Sequence changes in an antibody Fv designed against CdiI

The target is the ribonuclease toxin immunity protein CdiI from Eubacteriales.

Target sequence: MRVSEEKEKYLKLYFEYICFLGELEIGAVKQMAQSKGQGAEYISCSFDPEDEDYKEGYVTLLFWKPADDEDTMIFIENSLFYERLLEVCNAHITKNSNDKELLDGYLNQIKKDLKIS

Starting Fv, numbered sequentially along each chain: VH: QVQLPESGPRLVKPSETLSLTCSVSGETSAKVLWSITWIRQHPGKGLEWIGNIKMTGSADYSPSLKTRLTISIDTSKNQFYLRLNSATAADTAVYYCARARHRYTFLGGYYFAIVVWGQGTTVTVSS VL: DIVMTQSPLSLPVTPGEPASISCRSSQSLLDSDGINLLDWYLQKPGQSPQLLIYLASKRFSGVPDRFSGSGSGTYFTLKISRVEAEDVGVYYCMQTYELPFTFGQGTKVEIK

Predicted complex (target, then binder):
């Protein structure tokens, strides 16, 4: 399955955003698990069915100016978003094994909320 | 590779305006994640942060320079400007522009690190 | 303004030996996230500064693992486990807890 250049661009930007120089902010993953989304200032994700922008089967990424040249809403398939989130979390756990149980818990809740079997 | 050459007059007379341009080149895929920070280093001395500008145009200034200092951006040219009015000999220094990574956290924190530094330009304020 | 005080200001070292630099802040740099907002830079002779450590303990990409940062609150340490000749230069800590951002006065590391 090829990911479009546009989806890959915004997915890369989102995951760069929740990391600081390659270091994952665990609080962002916690917020995703607790609130079905995460965001600050100009960049956010949501998979909350109560959100006005919700599209079933998708995580909504929002980029407000100046995060992009124009305000942008992009829909990422749930399985693709989770796959990239899992990669980032596992990379963090490799360097910080004490965080494994905590992050695995958040990931399991997110997987449930994204309806991934 | 990101590069940030500084340019402008290297000799400035007292009471005149010190003006520098920072030209940013290289891959910059996530503009909101980066800001341009200005640092100076007086002869034989340490580093002094003097100001920062986000891609929004929002600028912060060192309080000691705030009344004389303007930092601005031209996003169409990827150029960042520093203007320091009423220059004195005390403003003689090497001036660096640098690209900083910054991030607001979900608890309202703000991380900041200066990642890529320009080569610096010496400005002398002398009659 | 937060005052950053480094010790020692001059550090002659022998290659292969460990080195340690301290940085003290006039107030806590621990933010509401439990993260210490302190960075370390190295300025090699004739060069611009370069980032070594960010958020007190995180090694920047490409920085050798002989460099490590530790500390919390008001006291921070940069350690070099085995000093090499290319490690000479002036080391600076910088707080990013509040504006204006402030540097320590620098620690000059040189081979004795």
């Amino acid at each position: 399955m090829r990911v479009s250049e546009e989806k890959e661009k915004y997915l890369k930007l989102y995951f760069e955003y929740i990391c600081f120089l390659g270091e994952l902010e665990i609080g962002a993953v916690k917020q995703m698990a607790q609130s079905k989304g995460q965001g600050a200032e100009y960049i956010s994700c949501s998979f909350d069915p109560e959100d006005e922008d919700y599209k079933e089967g998708y995580v909504t990424l929002l980029f407000w100016k100046p995060a992009d040249d124009e305000d942008t809403m992009i829909f990422i398939e749930n399985s693709l978003f989770y796959e990239r989130l899992l990669e980032v979390c596992n990379a963090h756990i490799t360097k910080n094994s004490n965080d494994k149980e905590l992050l695995d818990g958040y990931l399991n809740q997110i997987k449930k909320d994204l309806k991934i079997s | 590779q990101v590069q940030l050459p500084e340019s402008g007059p290297r000799l400035v007379k007292p009471s005149e305006t010190l003006s520098l341009t920072c030209s940013v080149s290289g891959e910059t895929s996530a503009k909101v994640l980066w800001s341009i920070t200005w640092i100076r280093q007086h002869p034989g001395k340490g580093l002094e942060w003097i100001g920062n500008i986000k891609m929004t145009g929002s600028a912060d200034y060192s309080p000691s320079l705030k009344t004389r200092l303007t930092i601005s951006i031209d996003t169409s040219k990827n150029q960042f400007y520093l203007r320091l009015n009423s220059a004195t000999a005390a403003d003689t220094a090497v001036y660096y522009c640098a690209r900083a990574r910054h991030r607001y956290t979900f608890l309202g924190g703000y991380y900041f690190a200066i990642v890529v530094w320009g080569q610096g330009t010496t400005v002398t304020v002398s009659s | 303004d937060i005052v950053m005080t480094q010790s020692p200001l001059s550090l002659p070292v022998t290659p292969g030996e460990p080195a340690s630099i301290s940085c003290r802040s006039s107030q806590s740099l621990l933010d509401s996230d439990g993260i210490n907002l302190l960075d370390w830079y190295l300025q090699k002779p004739g060069q611009s500064p370069q980032l070594l450590i960010y958020l007190a303990s995180k090694r920047f990409s490409g920085v050798p693992d002989r460099f490590s940062g530790s500390g919390s609150g008001t006291y921070f340490t940069l350690k070099i486990s085995r000093v090499e000749a290319e490690d000479v230069g002036v080391y600076y800590c910088m707080q990013t807890y509040e504006l204006p951002f402030t540097f320590g006065q620098g620690t000059k590391v040189e081979i004795k």

All structures and binding changes described here are computational predictions, and none has been checked by experiment.

Mutant 1. The affinity conferred by heavy-chain p.Ala30Leu is predicted to exceed that of the starting design. In CDR-H1, Ala30 only grazes target Leu13 and Glu16, whereas leucine packs against target Leu13 and Phe63. The longer side chain probably helps by reaching a hydrophobic patch that a methyl group leaves exposed. Heavy-chain Ser29 also gains a hydrogen bond to target Glu16, while heavy-chain Val32 loses contact with target Tyr42. This mutant becomes the current lead.

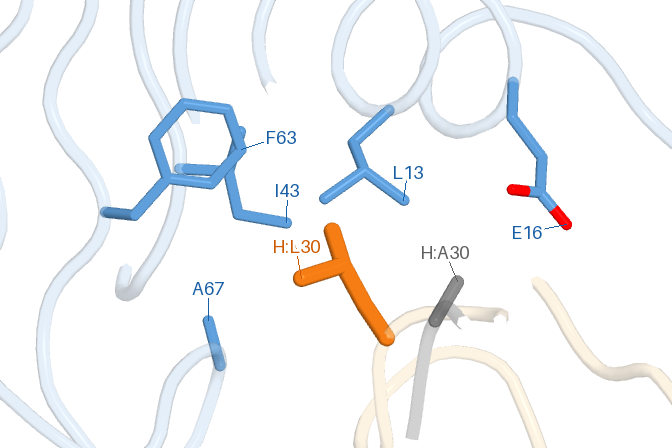
Heavy-chain p.Ala30Leu, with the old side chain in gray, the new one in orange, and target Leu13, Glu16, Ile43, Phe63 and Ala67 in blue. Each close-up shows one of several predicted models, with close polar atoms joined by dashes; some don't hold up in repeat predictions, and the text doesn't count them.

Mutant 2. Relative to the current lead, heavy-chain p.Thr56Leu + p.Arg101Val with light-chain p.Phe60Ile weakens the modelled interaction. Leu56 in CDR-H2 rests more firmly on target Pro66, and Ile60 in CDR-L2 keeps the contact with target Leu21. In CDR-H3, Val101 still meets target Phe20 and Leu21 but cannot make arginine's hydrogen bonds to the backbone of target Glu16 and Cys19. That loss is a plausible cause, although this mutant does not separate the three changes. None is kept.

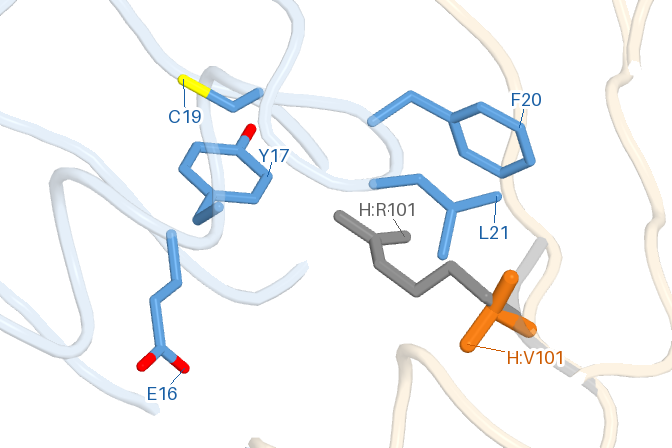
Heavy-chain p.Arg101Val with target Glu16, Tyr17, Cys19, Phe20 and Leu21.

Mutant 3. The heavy-chain p.Leu33Val + p.Tyr104Arg + p.Thr105Val combination seems, in the model, to hurt binding. Leu33 in CDR-H1 lies against target Glu16 and Tyr17, but the shorter valine only brushes Tyr17. CDR-H3 positions 104 and 105 lose their faint contacts with target Glu25. Heavy-chain Arg101 and Arg103 each lose a hydrogen bond to the target backbone, and heavy-chain Leu30 trades target Phe63 for Glu16 and Tyr17. These shifts may together account for the decline, and the current lead stands.

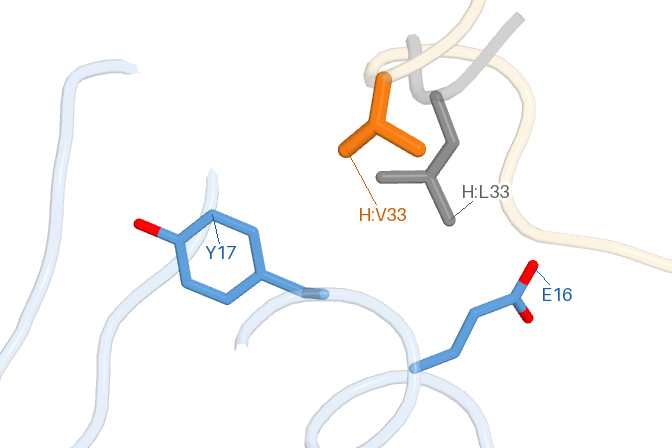
Heavy-chain p.Leu33Val with target Glu16 and Tyr17.

Mutant 4. Binding-wise, the heavy-chain p.Phe106Val + p.Leu107Arg + p.Phe112Leu variant is predicted to be essentially unchanged. All three positions are in CDR-H3. Phe106 packs against target Gly27 and Gln31 and hydrogen-bonds through its backbone to target Glu25, while valine makes no lasting contact. Position 107 stays clear of the target, and position 112 loses a slight touch on target Phe20. Heavy-chain Arg103 also releases target Tyr17 and Ile18. The contacts do not explain why so many losses are tolerated. The changes are not retained.

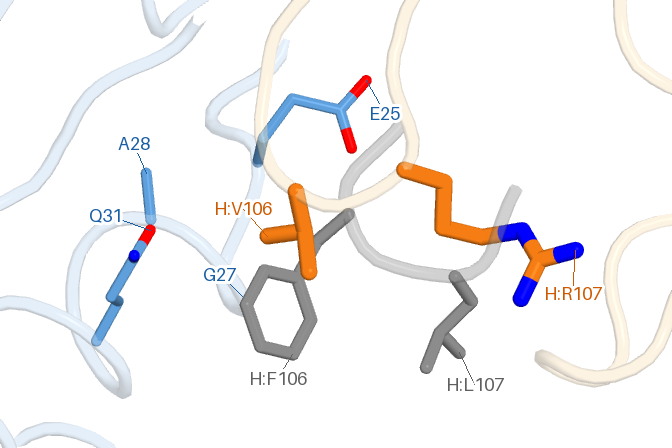
Heavy-chain p.Phe106Val + p.Leu107Arg with target Glu25, Gly27, Ala28 and Gln31.

Mutant 5. The computed affinity conferred by light-chain p.Lys58Tyr roughly equals that of the current lead. Lys58 in CDR-L2 forms a salt bridge with target Glu23, and tyrosine keeps contact with that residue without the charge pairing. The bridge may be worth little, as is common for ion pairs exposed to water. Lysine stays.

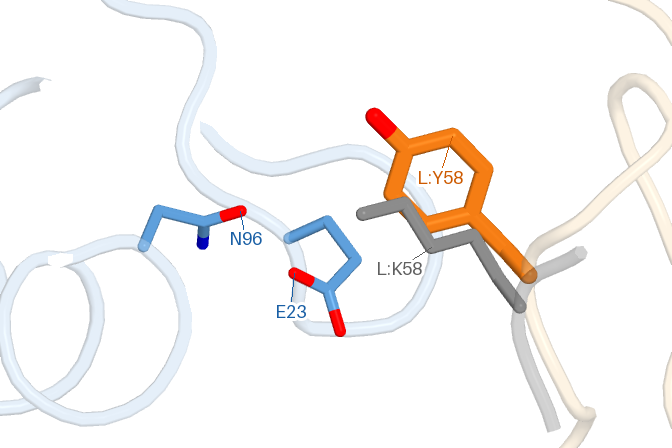
Light-chain p.Lys58Tyr with target Glu23 and Asn96.

Mutant 6. Relative to the current lead, heavy-chain p.Tyr111Gln makes the predicted interaction neither stronger nor weaker. Both side chains pack against target Phe20, so this CDR-H3 contact apparently does not need an aromatic ring. Nearby, heavy-chain Arg103 shifts from target Tyr17 and Ile18 toward Glu25, and heavy-chain Phe106 adds contacts with target Glu25 and Ala28. The change is set aside.

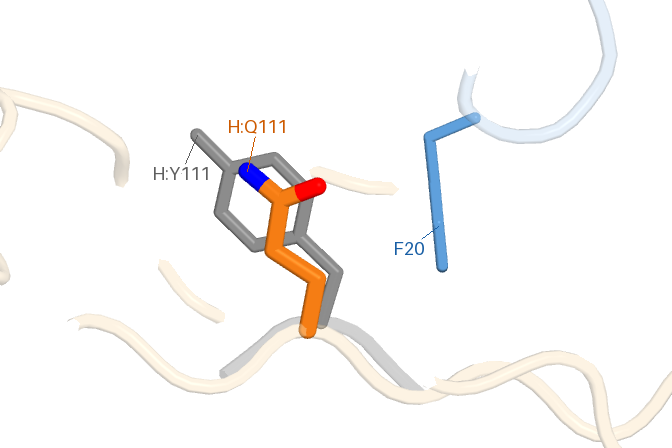
Heavy-chain p.Tyr111Gln with target Phe20.

Mutant 7. The light-chain p.Tyr54Arg change seems to hurt modelled binding severely. This framework tyrosine lies against target Phe20, Leu21 and Glu23 and hydrogen-bonds to the Leu21 backbone. Arginine still reaches Phe20 and Leu21 and forms a salt bridge with Glu23, but the hydrogen bond disappears. Heavy-chain Arg101 and Phe106 also lose hydrogen bonds, to target Glu16 and Glu25 respectively. A flexible, charged side chain probably covers this hydrophobic surface less well than a flat ring does. Tyrosine is kept.

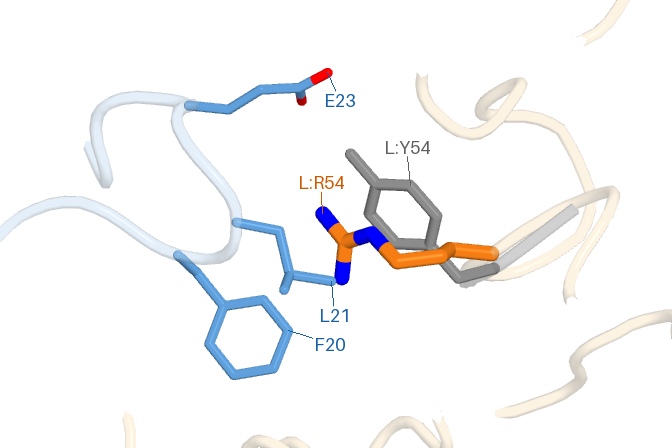
Light-chain p.Tyr54Arg with target Phe20, Leu21 and Glu23, with the old binder superimposed on the new pose.

Mutant 8. In predicted binding, the heavy-chain p.Leu107Asp variant is about unchanged. Neither leucine nor aspartate holds a steady contact with the target, which probably explains why this CDR-H3 position accepts a negative charge. The current lead remains in place.

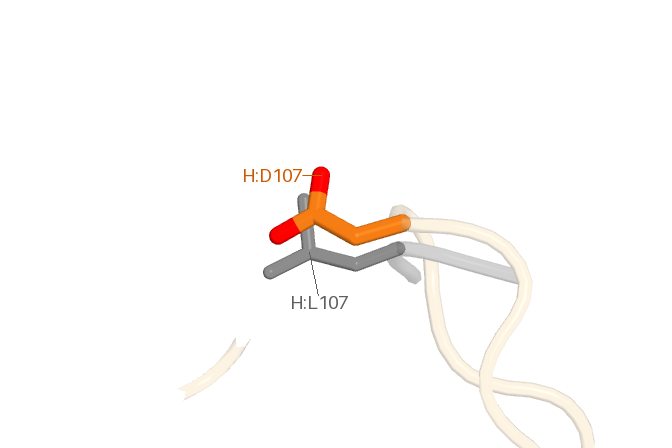
Heavy-chain p.Leu107Asp, with no target residue near enough to be drawn.

Mutant 9. The affinity conferred by light-chain p.Phe60Tyr is expected to be about equal to that of the current lead. Either ring sits against target Leu21, and the added hydroxyl finds no hydrogen-bonding partner on the target. The change is not adopted.

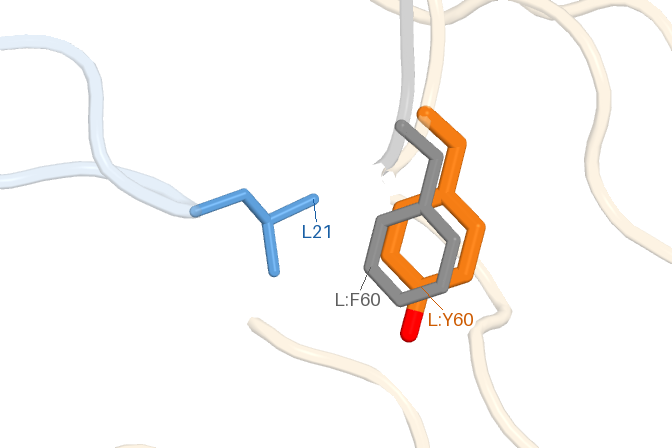
Light-chain p.Phe60Tyr with target Leu21.

Mutant 10. Relative to the current lead, heavy-chain p.Arg103Gln strengthens the predicted interaction. Arg103 in CDR-H3 hydrogen-bonds to the target Tyr17 backbone, packs against Tyr17, Ile18 and Phe20, and forms a salt bridge with Glu25. Glutamine keeps the backbone bond and the Phe20 contact, and replaces the bridge with a hydrogen bond. Heavy-chain Val32 regains target Tyr42, while heavy-chain Phe106 gains target Ala28 and loses its bond to Glu25. A smaller, neutral amide may be less costly to bury beside these hydrophobic residues. This mutant becomes the current lead.

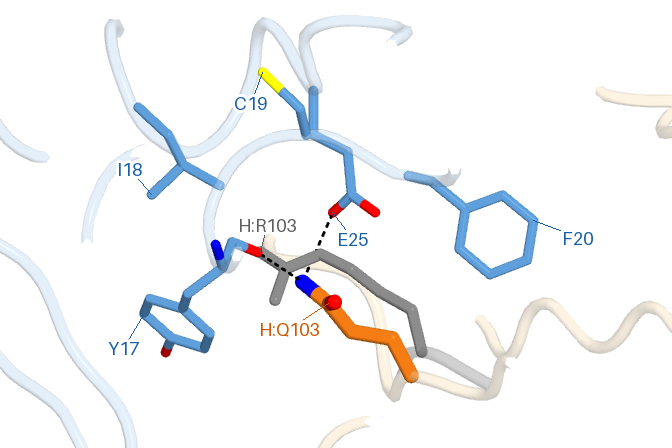
Heavy-chain p.Arg103Gln with target Tyr17, Ile18, Cys19, Phe20 and Glu25.

Mutant 11. The heavy-chain p.Thr105Ser change seems to do nothing appreciable to computed binding. Both residues only skim target Glu25, so the threonine methyl group probably contributes little. Heavy-chain Phe106 and Tyr111 gain contacts with that glutamate without evident benefit. Threonine stays.

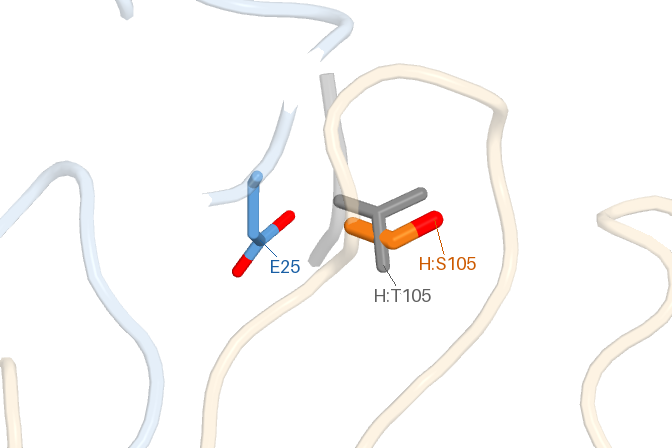
Heavy-chain p.Thr105Ser with target Glu25.

Mutant 12. Binding-wise, the heavy-chain p.Leu33Gly + p.Arg101Lys + p.Leu107Asn variant is predicted to be impaired. Gly33 gives up the packing against target Glu16 and Tyr17, and Lys101 lacks arginine's hydrogen bonds to the target backbone. Asn107 loses the contact that leucine makes with target Gly27 in the current lead. Other CDR-H1 contacts also go, including that of Leu30 with target Phe63, and a new salt bridge from heavy-chain Lys54 to target Glu41 evidently does not compensate. No single change can be blamed from this mutant, and all three are dropped.

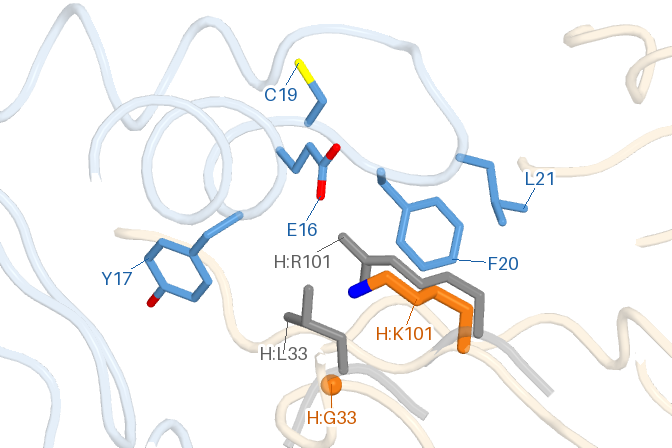
Heavy-chain p.Leu33Gly + p.Arg101Lys with target Glu16, Tyr17, Cys19, Phe20 and Leu21.

Mutant 13. The affinity conferred by heavy-chain p.Arg101Lys alone is predicted to trail that of the current lead. Lysine preserves the positive charge and the packing against target Phe20 and Leu21, but not the hydrogen bonds to the Glu16 and Cys19 backbone. Heavy-chain Gln103 picks up a bond to Cys19, while heavy-chain Leu33 loses contact with Glu16. The site appears to favor arginine's guanidinium group, which can reach several backbone carbonyls at once, consistent with mutants 2 and 12. Arginine is kept.

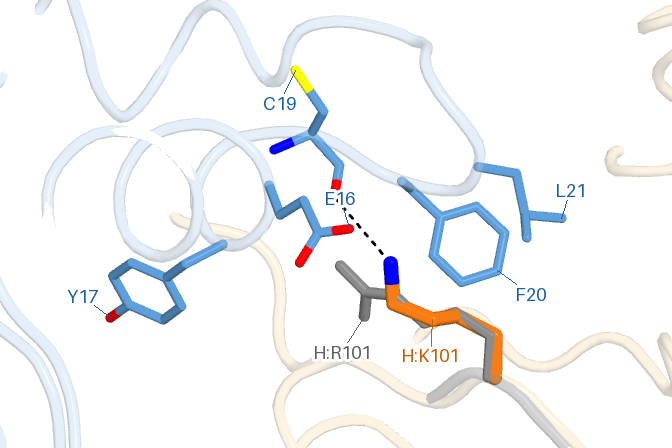
Heavy-chain p.Arg101Lys with target Glu16, Tyr17, Cys19, Phe20 and Leu21.

Mutant 14. Relative to the current lead, heavy-chain p.Ser29Gly + p.Leu107Ser + p.Ala113Val makes the modelled interaction stronger. Gly29 loses serine's hydrogen bond to target Glu16, but the backbone of heavy-chain Leu30 now bonds to that residue. Ser107 no longer touches target Gly27. In CDR-H3, Ala113 meets only target Phe20, whereas valine also reaches Leu21. Heavy-chain Arg101 and light-chain Tyr54 lose their bonds to the backbone of target Glu16 and Leu21 respectively, and heavy-chain Lys31 loses a salt bridge with target Asp69. Fuller hydrophobic packing may outweigh these losses, although no change is tested alone. All three are carried forward.

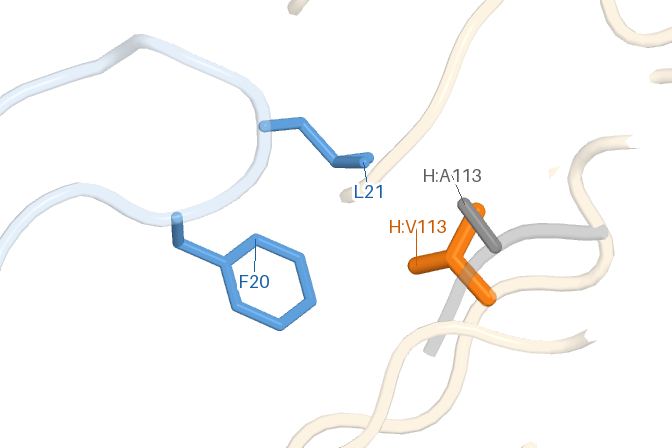
Heavy-chain p.Ala113Val with target Phe20 and Leu21.

Mutant 14 is the best design overall and carries heavy-chain p.Ser29Gly + p.Ala30Leu + p.Arg103Gln + p.Leu107Ser + p.Ala113Val. It is predicted to bind far better than the starting Fv, and its interface is modelled with confidence.

Final Fv: VH: QVQLPESGPRLVKPSETLSLTCSVSGETGLKVLWSITWIRQHPGKGLEWIGNIKMTGSADYSPSLKTRLTISIDTSKNQFYLRLNSATAADTAVYYCARARHQYTFSGGYYFVIVVWGQGTTVTVSS VL: DIVMTQSPLSLPVTPGEPASISCRSSQSLLDSDGINLLDWYLQKPGQSPQLLIYLASKRFSGVPDRFSGSGSGTYFTLKISRVEAEDVGVYYCMQTYELPFTFGQGTKVEIK

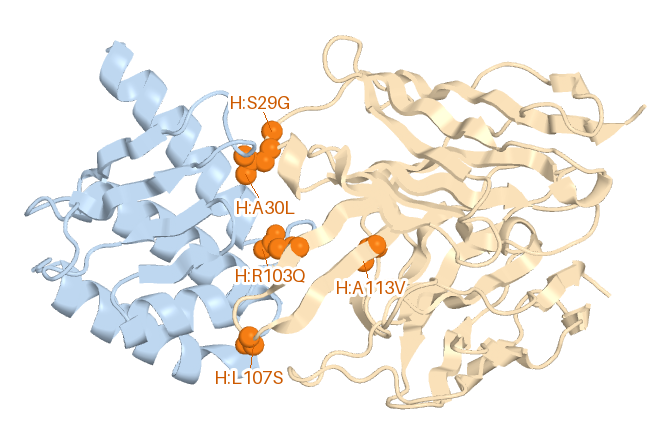
The final complex, with the target in pale blue, the binder in pale orange, and side chains that differ from the start as orange spheres.

The predictions favor hydrophobic cover of target Phe20 and Leu21, supplied by light-chain Tyr54 and heavy-chain Tyr111, Val113 and Val115. They also favor leucine at heavy-chain position 30, against target Leu13 and Phe63, and probably at position 33, against Glu16 and Tyr17. The target backbone at Cys19 and Tyr17 is best served by arginine at heavy-chain position 101 and neutral glutamine at 103. Heavy-chain Phe106 makes broad contact around target Gly27 and Gln31 in the final model, though its necessity is unproven, and heavy-chain position 107 appears permissive. Salt bridges to target Glu23 and Glu25 seem dispensable. The changes to avoid are arginine in place of light-chain Tyr54, lysine or probably valine in place of heavy-chain Arg101 and, less certainly, a smaller residue in place of heavy-chain Leu33.